Researcher: Which surface does this nanobody cover on its target, the YqzL family protein from Bacillus?

Target sequence: MNSDSLKQEFIKEFVDDTILQMKEGAKQEFKGYVYLNGEFRKDSRIVEEQEVRDYIYQFWSSGTFSLWK

Starting nanobody: QVQLQESGGGLVQAGDSLRLSCTTSGSSFTILLYGWFRQAPGEEREFGASILRRGLTDYADSVKGRFTISRDNAKNTVYLQMNSLKAEDTAVYYCAADARYRYDPRLSDNYWGQGTQVTVSS

Predicted structure:
Amino acid sequence: MNSDSLKQEFIKEFVDDTILQMKEGAKQEFKGYVYLNGEFRKDSRIVEEQEVRDYIYQFWSSGTFSLWK
Amino acid sequence: QVQLQESGGGLVQAGDSLRLSCTTSGSSFTILLYGWFRQAPGEEREFGASILRRGLTDYADSVKGRFTISRDNAKNTVYLQMNSLKAEDTAVYYCAADARYRYDPRLSDNYWGQGTQVTVSS
Repeated sequence: MNSDSLKQEFIKEFVDDTILQMKEGAKQEFKGYVYLNGEFRKDSRIVEEQEVRDYIYQFWSSGTFSLWK
Repeated sequence: QVQLQESGGGLVQAGDSLRLSCTTSGSSFTILLYGWFRQAPGEEREFGASILRRGLTDYADSVKGRFTISRDNAKNTVYLQMNSLKAEDTAVYYCAADARYRYDPRLSDNYWGQGTQVTVSS
């Protein structure tokens, strides 16, 4: 049983969903990151998609959650 | 809202195979994580296997190599192929789904089926 590995993969799927929703306009921003005109931005700075993915991943992975109750 | 329905249980002989199915209804999104659990009389519910939307699987040591979990996302269905069944596999088998809100993984919202009985005689 490798619950840490399963948790990590679970969070990766949430990251993918969040990125997709930002690109589709269903989610306007995440913690100051936005997607406008085909580009991710933080404040006035254009950023790579990977920076946004890493931030979302770290944000969720630092929290506490249970996969099964 | 979200409902899970298991099928495929029954009475079989040791060494036989069975395939369990579990279909999800009432979900507007593809379930992120499915699991199969089992509970023998007088025991706590025990993890058996799980599968993520992308297909990553995990198994309890007691079933590894004999059971295979799989899913068909287009049919909203998860399966448990159980081979080389033993008397100790006798239990009620439950399908479970993690149907958390897609934006906040800390909100846990697990759904459970009613269970299907598997009885393995020797």

Modeller: The site combines helical stretches with loops, including both ends of the target chain. All structures and binding outcomes here come from computation, not measurement. Numbering runs sequentially along each chain, and the starting nanobody has no reliably predicted placement.

Researcher: What happens with L52W in CDR2 and R100S in CDR3?

Modeller: Predicted affinity decreases. Neither this mutant nor the parent sequence, meaning the best design so far, docks convincingly, so contacts cannot say why.

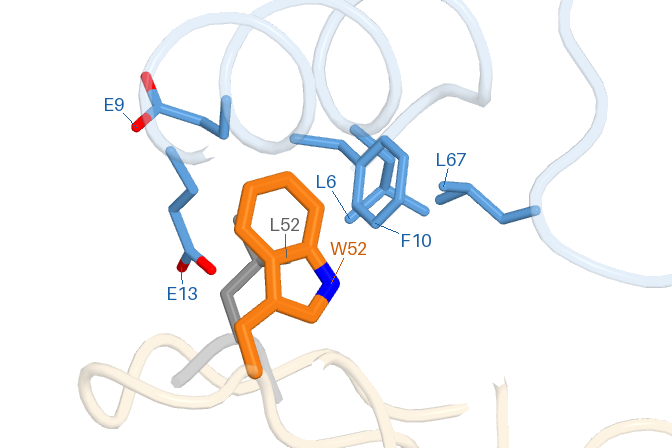
L52W near target L6, E9, F10 and E13, with the old side chain gray, the new one orange and target residues blue. Only one of the repeated predictions is pictured each time, with dashes for its possible hydrogen bonds; a bond that most other predictions lack is treated as absent in the text.

Researcher: And R100Y with D104L, both in CDR3?

Modeller: This mutant is expected to be a weaker binder. Two charges give way to more hydrophobic side chains, but the placement remains too uncertain to interpret.

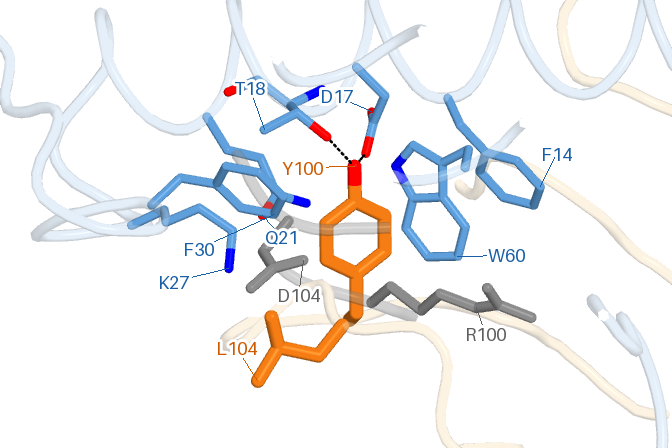
R100Y and D104L near target F14, D17 and W60, with the old binder overlaid on the new pose.

Researcher: What about P105L in CDR3?

Modeller: The modelled interface improves, and P105L is carried forward. A credible pose appears, with the leucine nestled against target F10, F14, W60 and F65. Leucine reaches further than proline and frees the backbone, either of which could help it fit this aromatic cluster.

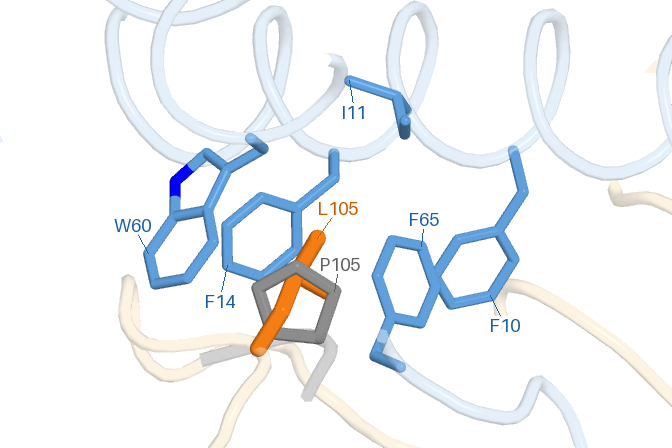
P105L among target F10, I11, F14, W60 and F65.

Researcher: Suppose Y101R is combined with the reversal L105P?

Modeller: Predicted affinity falls. Binder Y101 rests against target D17 and hydrogen-bonds through its backbone to Q21, whereas arginine only grazes target F14. Proline keeps target F14 and W60 but loses F10 and F65. Both losses plausibly contribute.

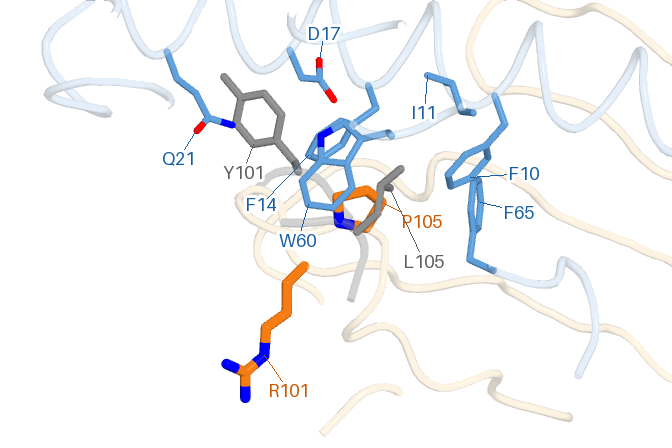
L105P and Y101R with target F10, F14, D17, Q21, W60 and F65.

Researcher: How does L33V in CDR1 fare alongside L52K?

Modeller: The modelled interface deteriorates sharply, and no dependable pose remains. In the parent sequence, L33 lies against target F10, L67 and W68, and L52 against target L6, E9 and F10. Valine may be too short, or lysine's charge unwelcome beside hydrophobic residues.

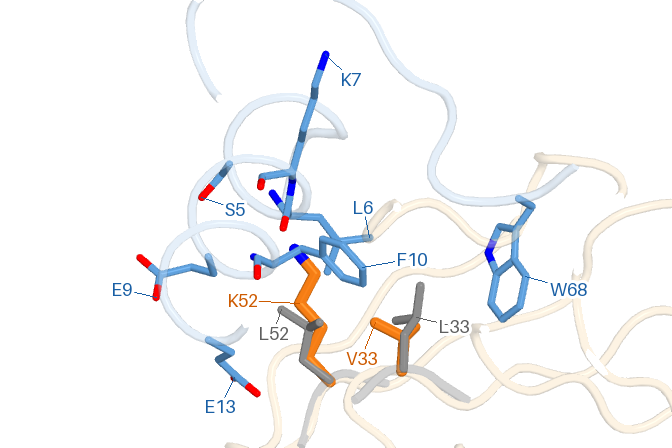
L52K and L33V overlaid on the earlier pose, near target L6, E9, F10 and W68.

Researcher: What do L56R in CDR2 and R106Q in CDR3 do?

Modeller: Predicted affinity increases, and both join the parent sequence. Binder L56 touched target M1, L6 and E9. Arginine keeps the latter two, forms a salt bridge with E9 and hydrogen-bonds to target S5's side chain and backbone. Binder R106 leaned on target W60, while glutamine only brushes it, F14 and F30. Binder R100 also swaps a hydrogen bond to target S66's backbone for a salt bridge with D17. Arginine suits the acidic E9, but the credit cannot be divided.

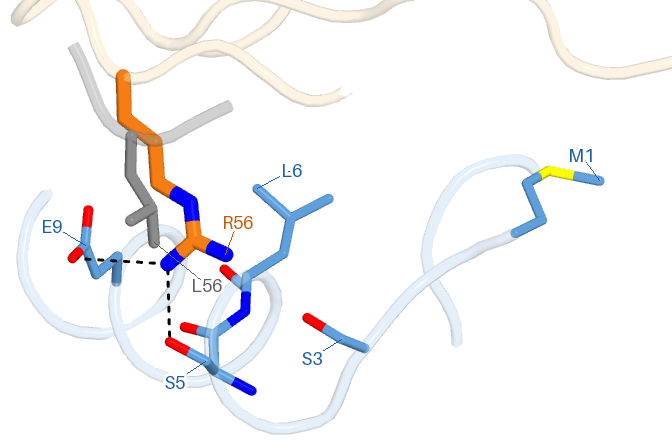
L56R beside target M1, S5, L6 and E9.

Researcher: What of S50D in CDR2 with Y103R in CDR3?

Modeller: A weaker binder is expected. Binder S50 skims target L6 and W68, and aspartate adds a hydrogen bond to W68. But arginine loses Y103's light touch on target Q21 and Q28, and binder R100 lets go of target F14 and D17, returning to S66. The new bonds apparently do not compensate.

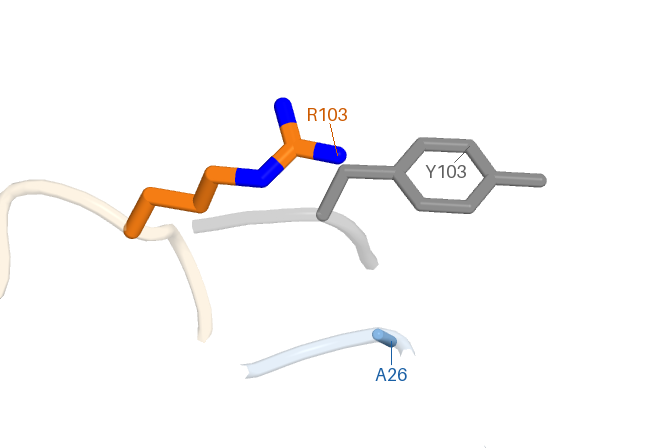
Y103R near target A26, with the old binder overlaid on the new pose.

Researcher: Does swapping isomers, L32I in CDR1 and L52I, matter?

Modeller: It does: the modelled interface deteriorates. Position 32 keeps target F10 and F14 and adds E13, but position 52 loses target L6. So does binder R56, and R100's salt bridge disappears. Isoleucine branches closer to the backbone, which may spoil the fit around target L6.

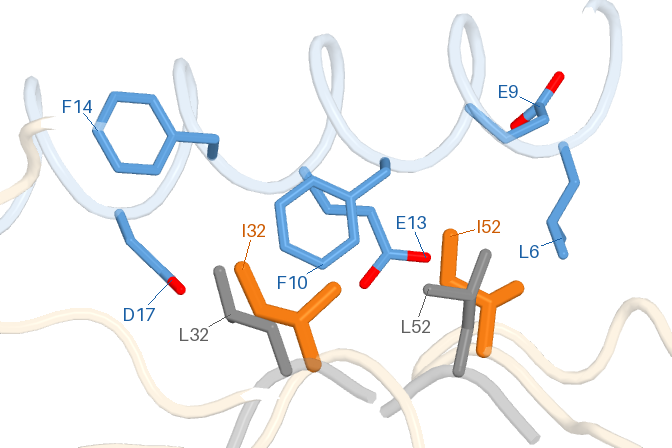
L52I and L32I with target L6, E9, F10, E13 and F14.

Researcher: And two phenylalanines, Y101F and L105F?

Modeller: Predicted affinity goes down. F101 settles against target F14 and W60, where tyrosine only grazed Q21. Binder L105, which in this parent sequence's model sits by target Q28 and F30, becomes a ring touching F14. Binder R100 loses target F14 and D17, so the rings may be displacing it.

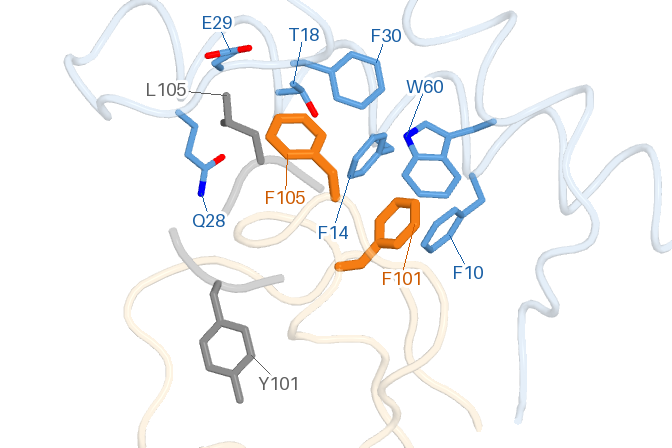
L105F and Y101F near target F14, Q28, F30 and W60, with the old binder overlaid on the new pose.

Researcher: What does T30I in CDR1 do alone?

Modeller: The mutant is expected to be a much weaker binder, and its placement becomes unreliable. Threonine made only glancing contact with target D17, which does not explain so large an effect.

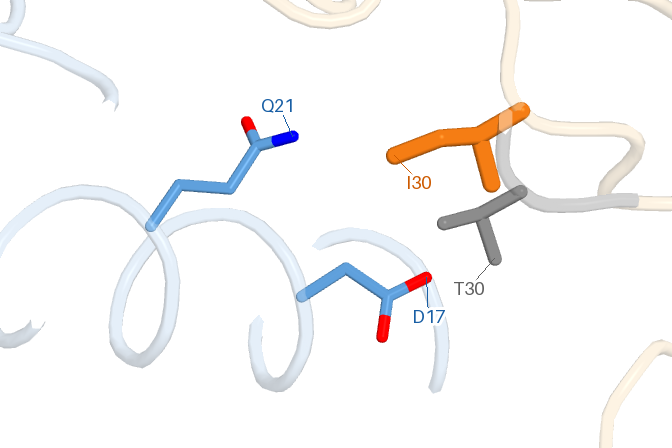
T30I near target D17 and Q21.

Researcher: How about T30A, with S108T in CDR3?

Modeller: The modelled interface deteriorates. Alanine gives up the faint contact with target D17, while T108 just reaches target K69, which serine did not. Binder R100 again loses its salt bridge, a possible cause.

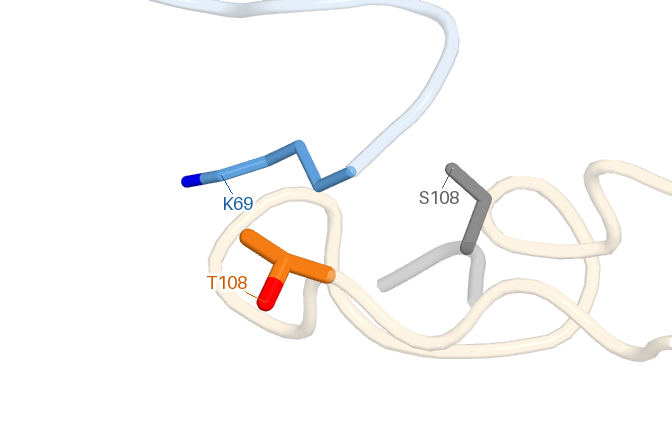
S108T near target K69, with the old binder overlaid on the new pose.

Researcher: What if L32I is paired with R56F?

Modeller: Predicted affinity is essentially unchanged, so the parent sequence stays. I32 again adds target E13. Phenylalanine covers target S5, L6 and E9 as arginine did, without the hydrogen bonds or salt bridge. Covering that patch may therefore matter more than charge. The result also hints that L52I was the costly isomer swap, although the partner mutations could mask effects.

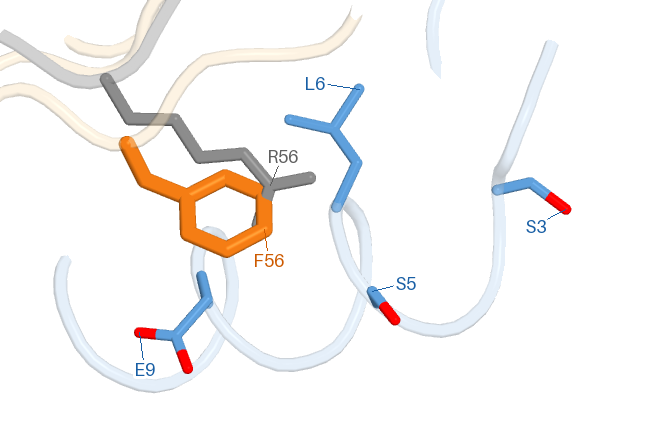
R56F beside target S3, S5, L6 and E9.

Researcher: And L33H together with R100T?

Modeller: Predicted affinity decreases steeply, with no trustworthy pose left. Binder L33 had touched target F10, L67 and W68, while R100 lay against target F14, paired with D17 and hydrogen-bonded to T18. Polar histidine probably suits that hydrophobic patch poorly, and threonine lacks arginine's reach and charge. Either could be responsible.

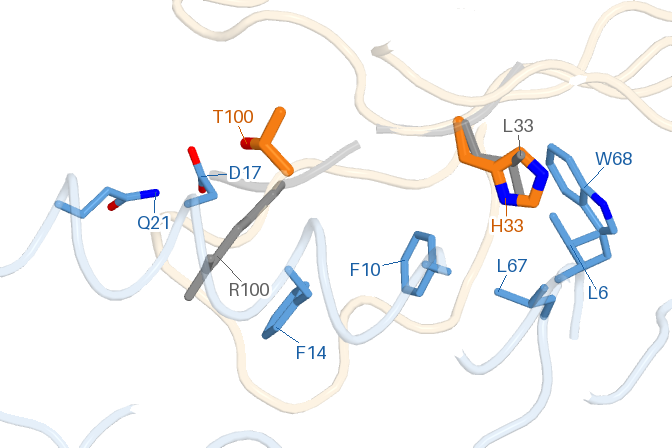
L33H and R100T overlaid on the earlier pose, near target F10, F14, D17, L67 and W68.

Researcher: What happens when T30I comes with Y34M, also in CDR1?

Modeller: The modelled interface improves greatly, and both are kept. I30 sits against target F14 and D17, where threonine only skimmed D17. Binder R100 trades target F14 and the D17 salt bridge for F10 and S66's backbone, so that bridge is dispensable. Binder Y103 gains a hydrogen bond to target A26's backbone.

Since T30I alone fared badly, Y34M makes the difference in this background, though it never appears by itself. Methionine touches target W68 as lightly as tyrosine did, so its contacts offer no explanation. Perhaps the slimmer side chain lets the loops settle differently.

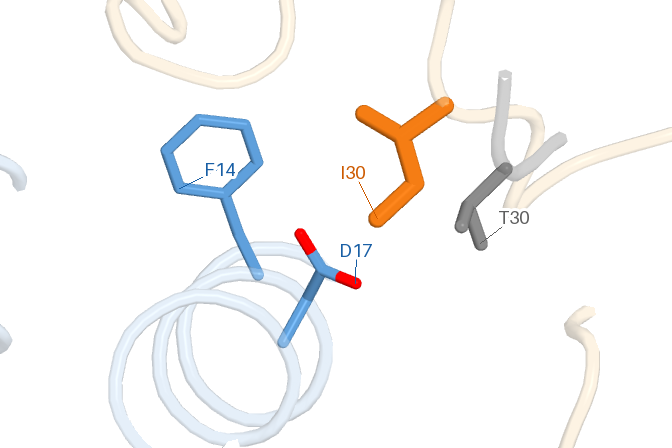
T30I beside target F14 and D17.

Researcher: How does L32Y compare with that parent sequence?

Modeller: It is expected to be a far weaker binder. Tyrosine retains leucine's contacts with target F10, E13 and F14 and adds a hydrogen bond to D17, but framework residue F37 loses target M1. The larger ring may nudge the nanobody out of position, despite the extra bond.

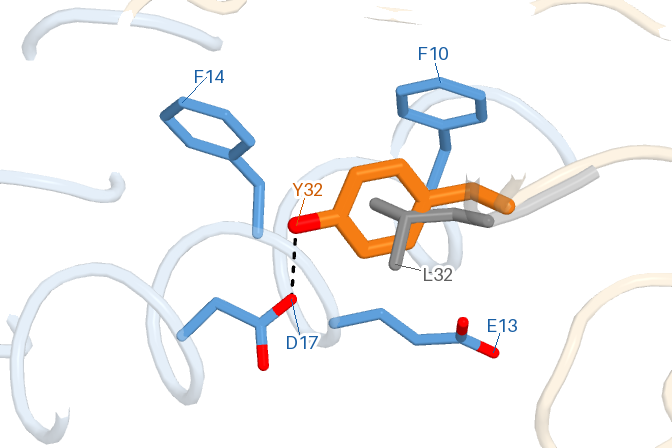
L32Y with target F10, E13, F14 and D17.

Researcher: And Y101R on its own?

Modeller: Predicted affinity drops substantially. Tyrosine only brushes target F14, and arginine finds no lasting partner. Binder R54 gains target D16, but binder D98 loses its packing and hydrogen bond with target W68, and F37 loses M1. These indirect losses suggest that Y101 helps shape CDR3.

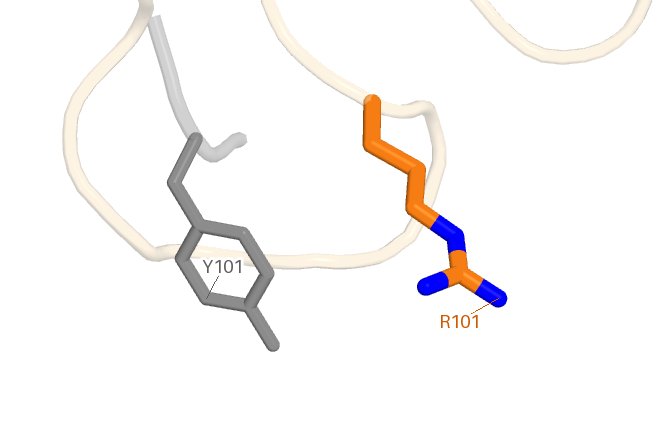
Y101R with the old binder overlaid on the new pose, and no target residue close enough to be drawn.

Researcher: Which design comes out best overall?

Modeller: The one carrying T30I, Y34M, L56R, P105L and R106Q. Its interface is confidently modelled, and it is expected to be a much stronger binder than the starting nanobody.

Final sequence: QVQLQESGGGLVQAGDSLRLSCTTSGSSFIILLMGWFRQAPGEEREFGASILRRGRTDYADSVKGRFTISRDNAKNTVYLQMNSLKAEDTAVYYCAADARYRYDLQLSDNYWGQGTQVTVSS

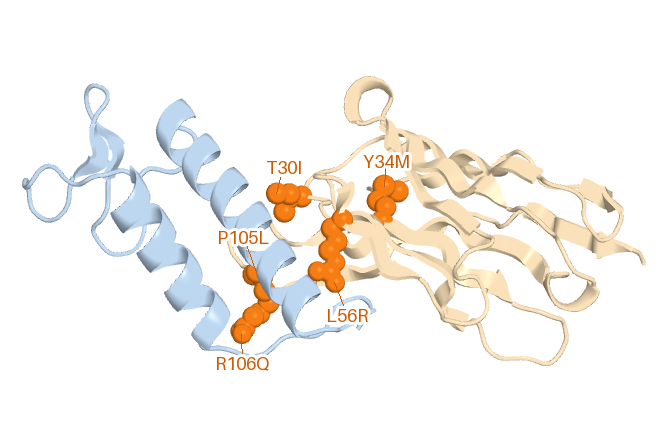
The final complex, with the target pale blue, the binder pale orange and side chains that differ from the start as orange spheres.

Researcher: So what does this target want from a binder?

Modeller: The predictions favor aliphatic side chains against its aromatic surface. Binder L105 meets target F10, I11, F14, W60 and F65. Binder L32, L33 and L52 surround target F10, with L33 also reaching L67 and W68. I30 covers target F14, but is favored only alongside M34.

Polar groups complete the modelled interface. Binder R54, R56 and R102 pair with target D16, E9 and D17 respectively, although phenylalanine also appears acceptable at 56. Binder D109 pairs with target K69, while D98, R100 and N110 hydrogen-bond to the backbone of the target's tail.

The predictions argue against tyrosine at binder position 32, arginine at 101 and proline at 105. They also discourage replacing L33, L52 or R100, though that evidence comes only from paired mutations. An added hydrogen bond is not enough when contacts elsewhere are lost.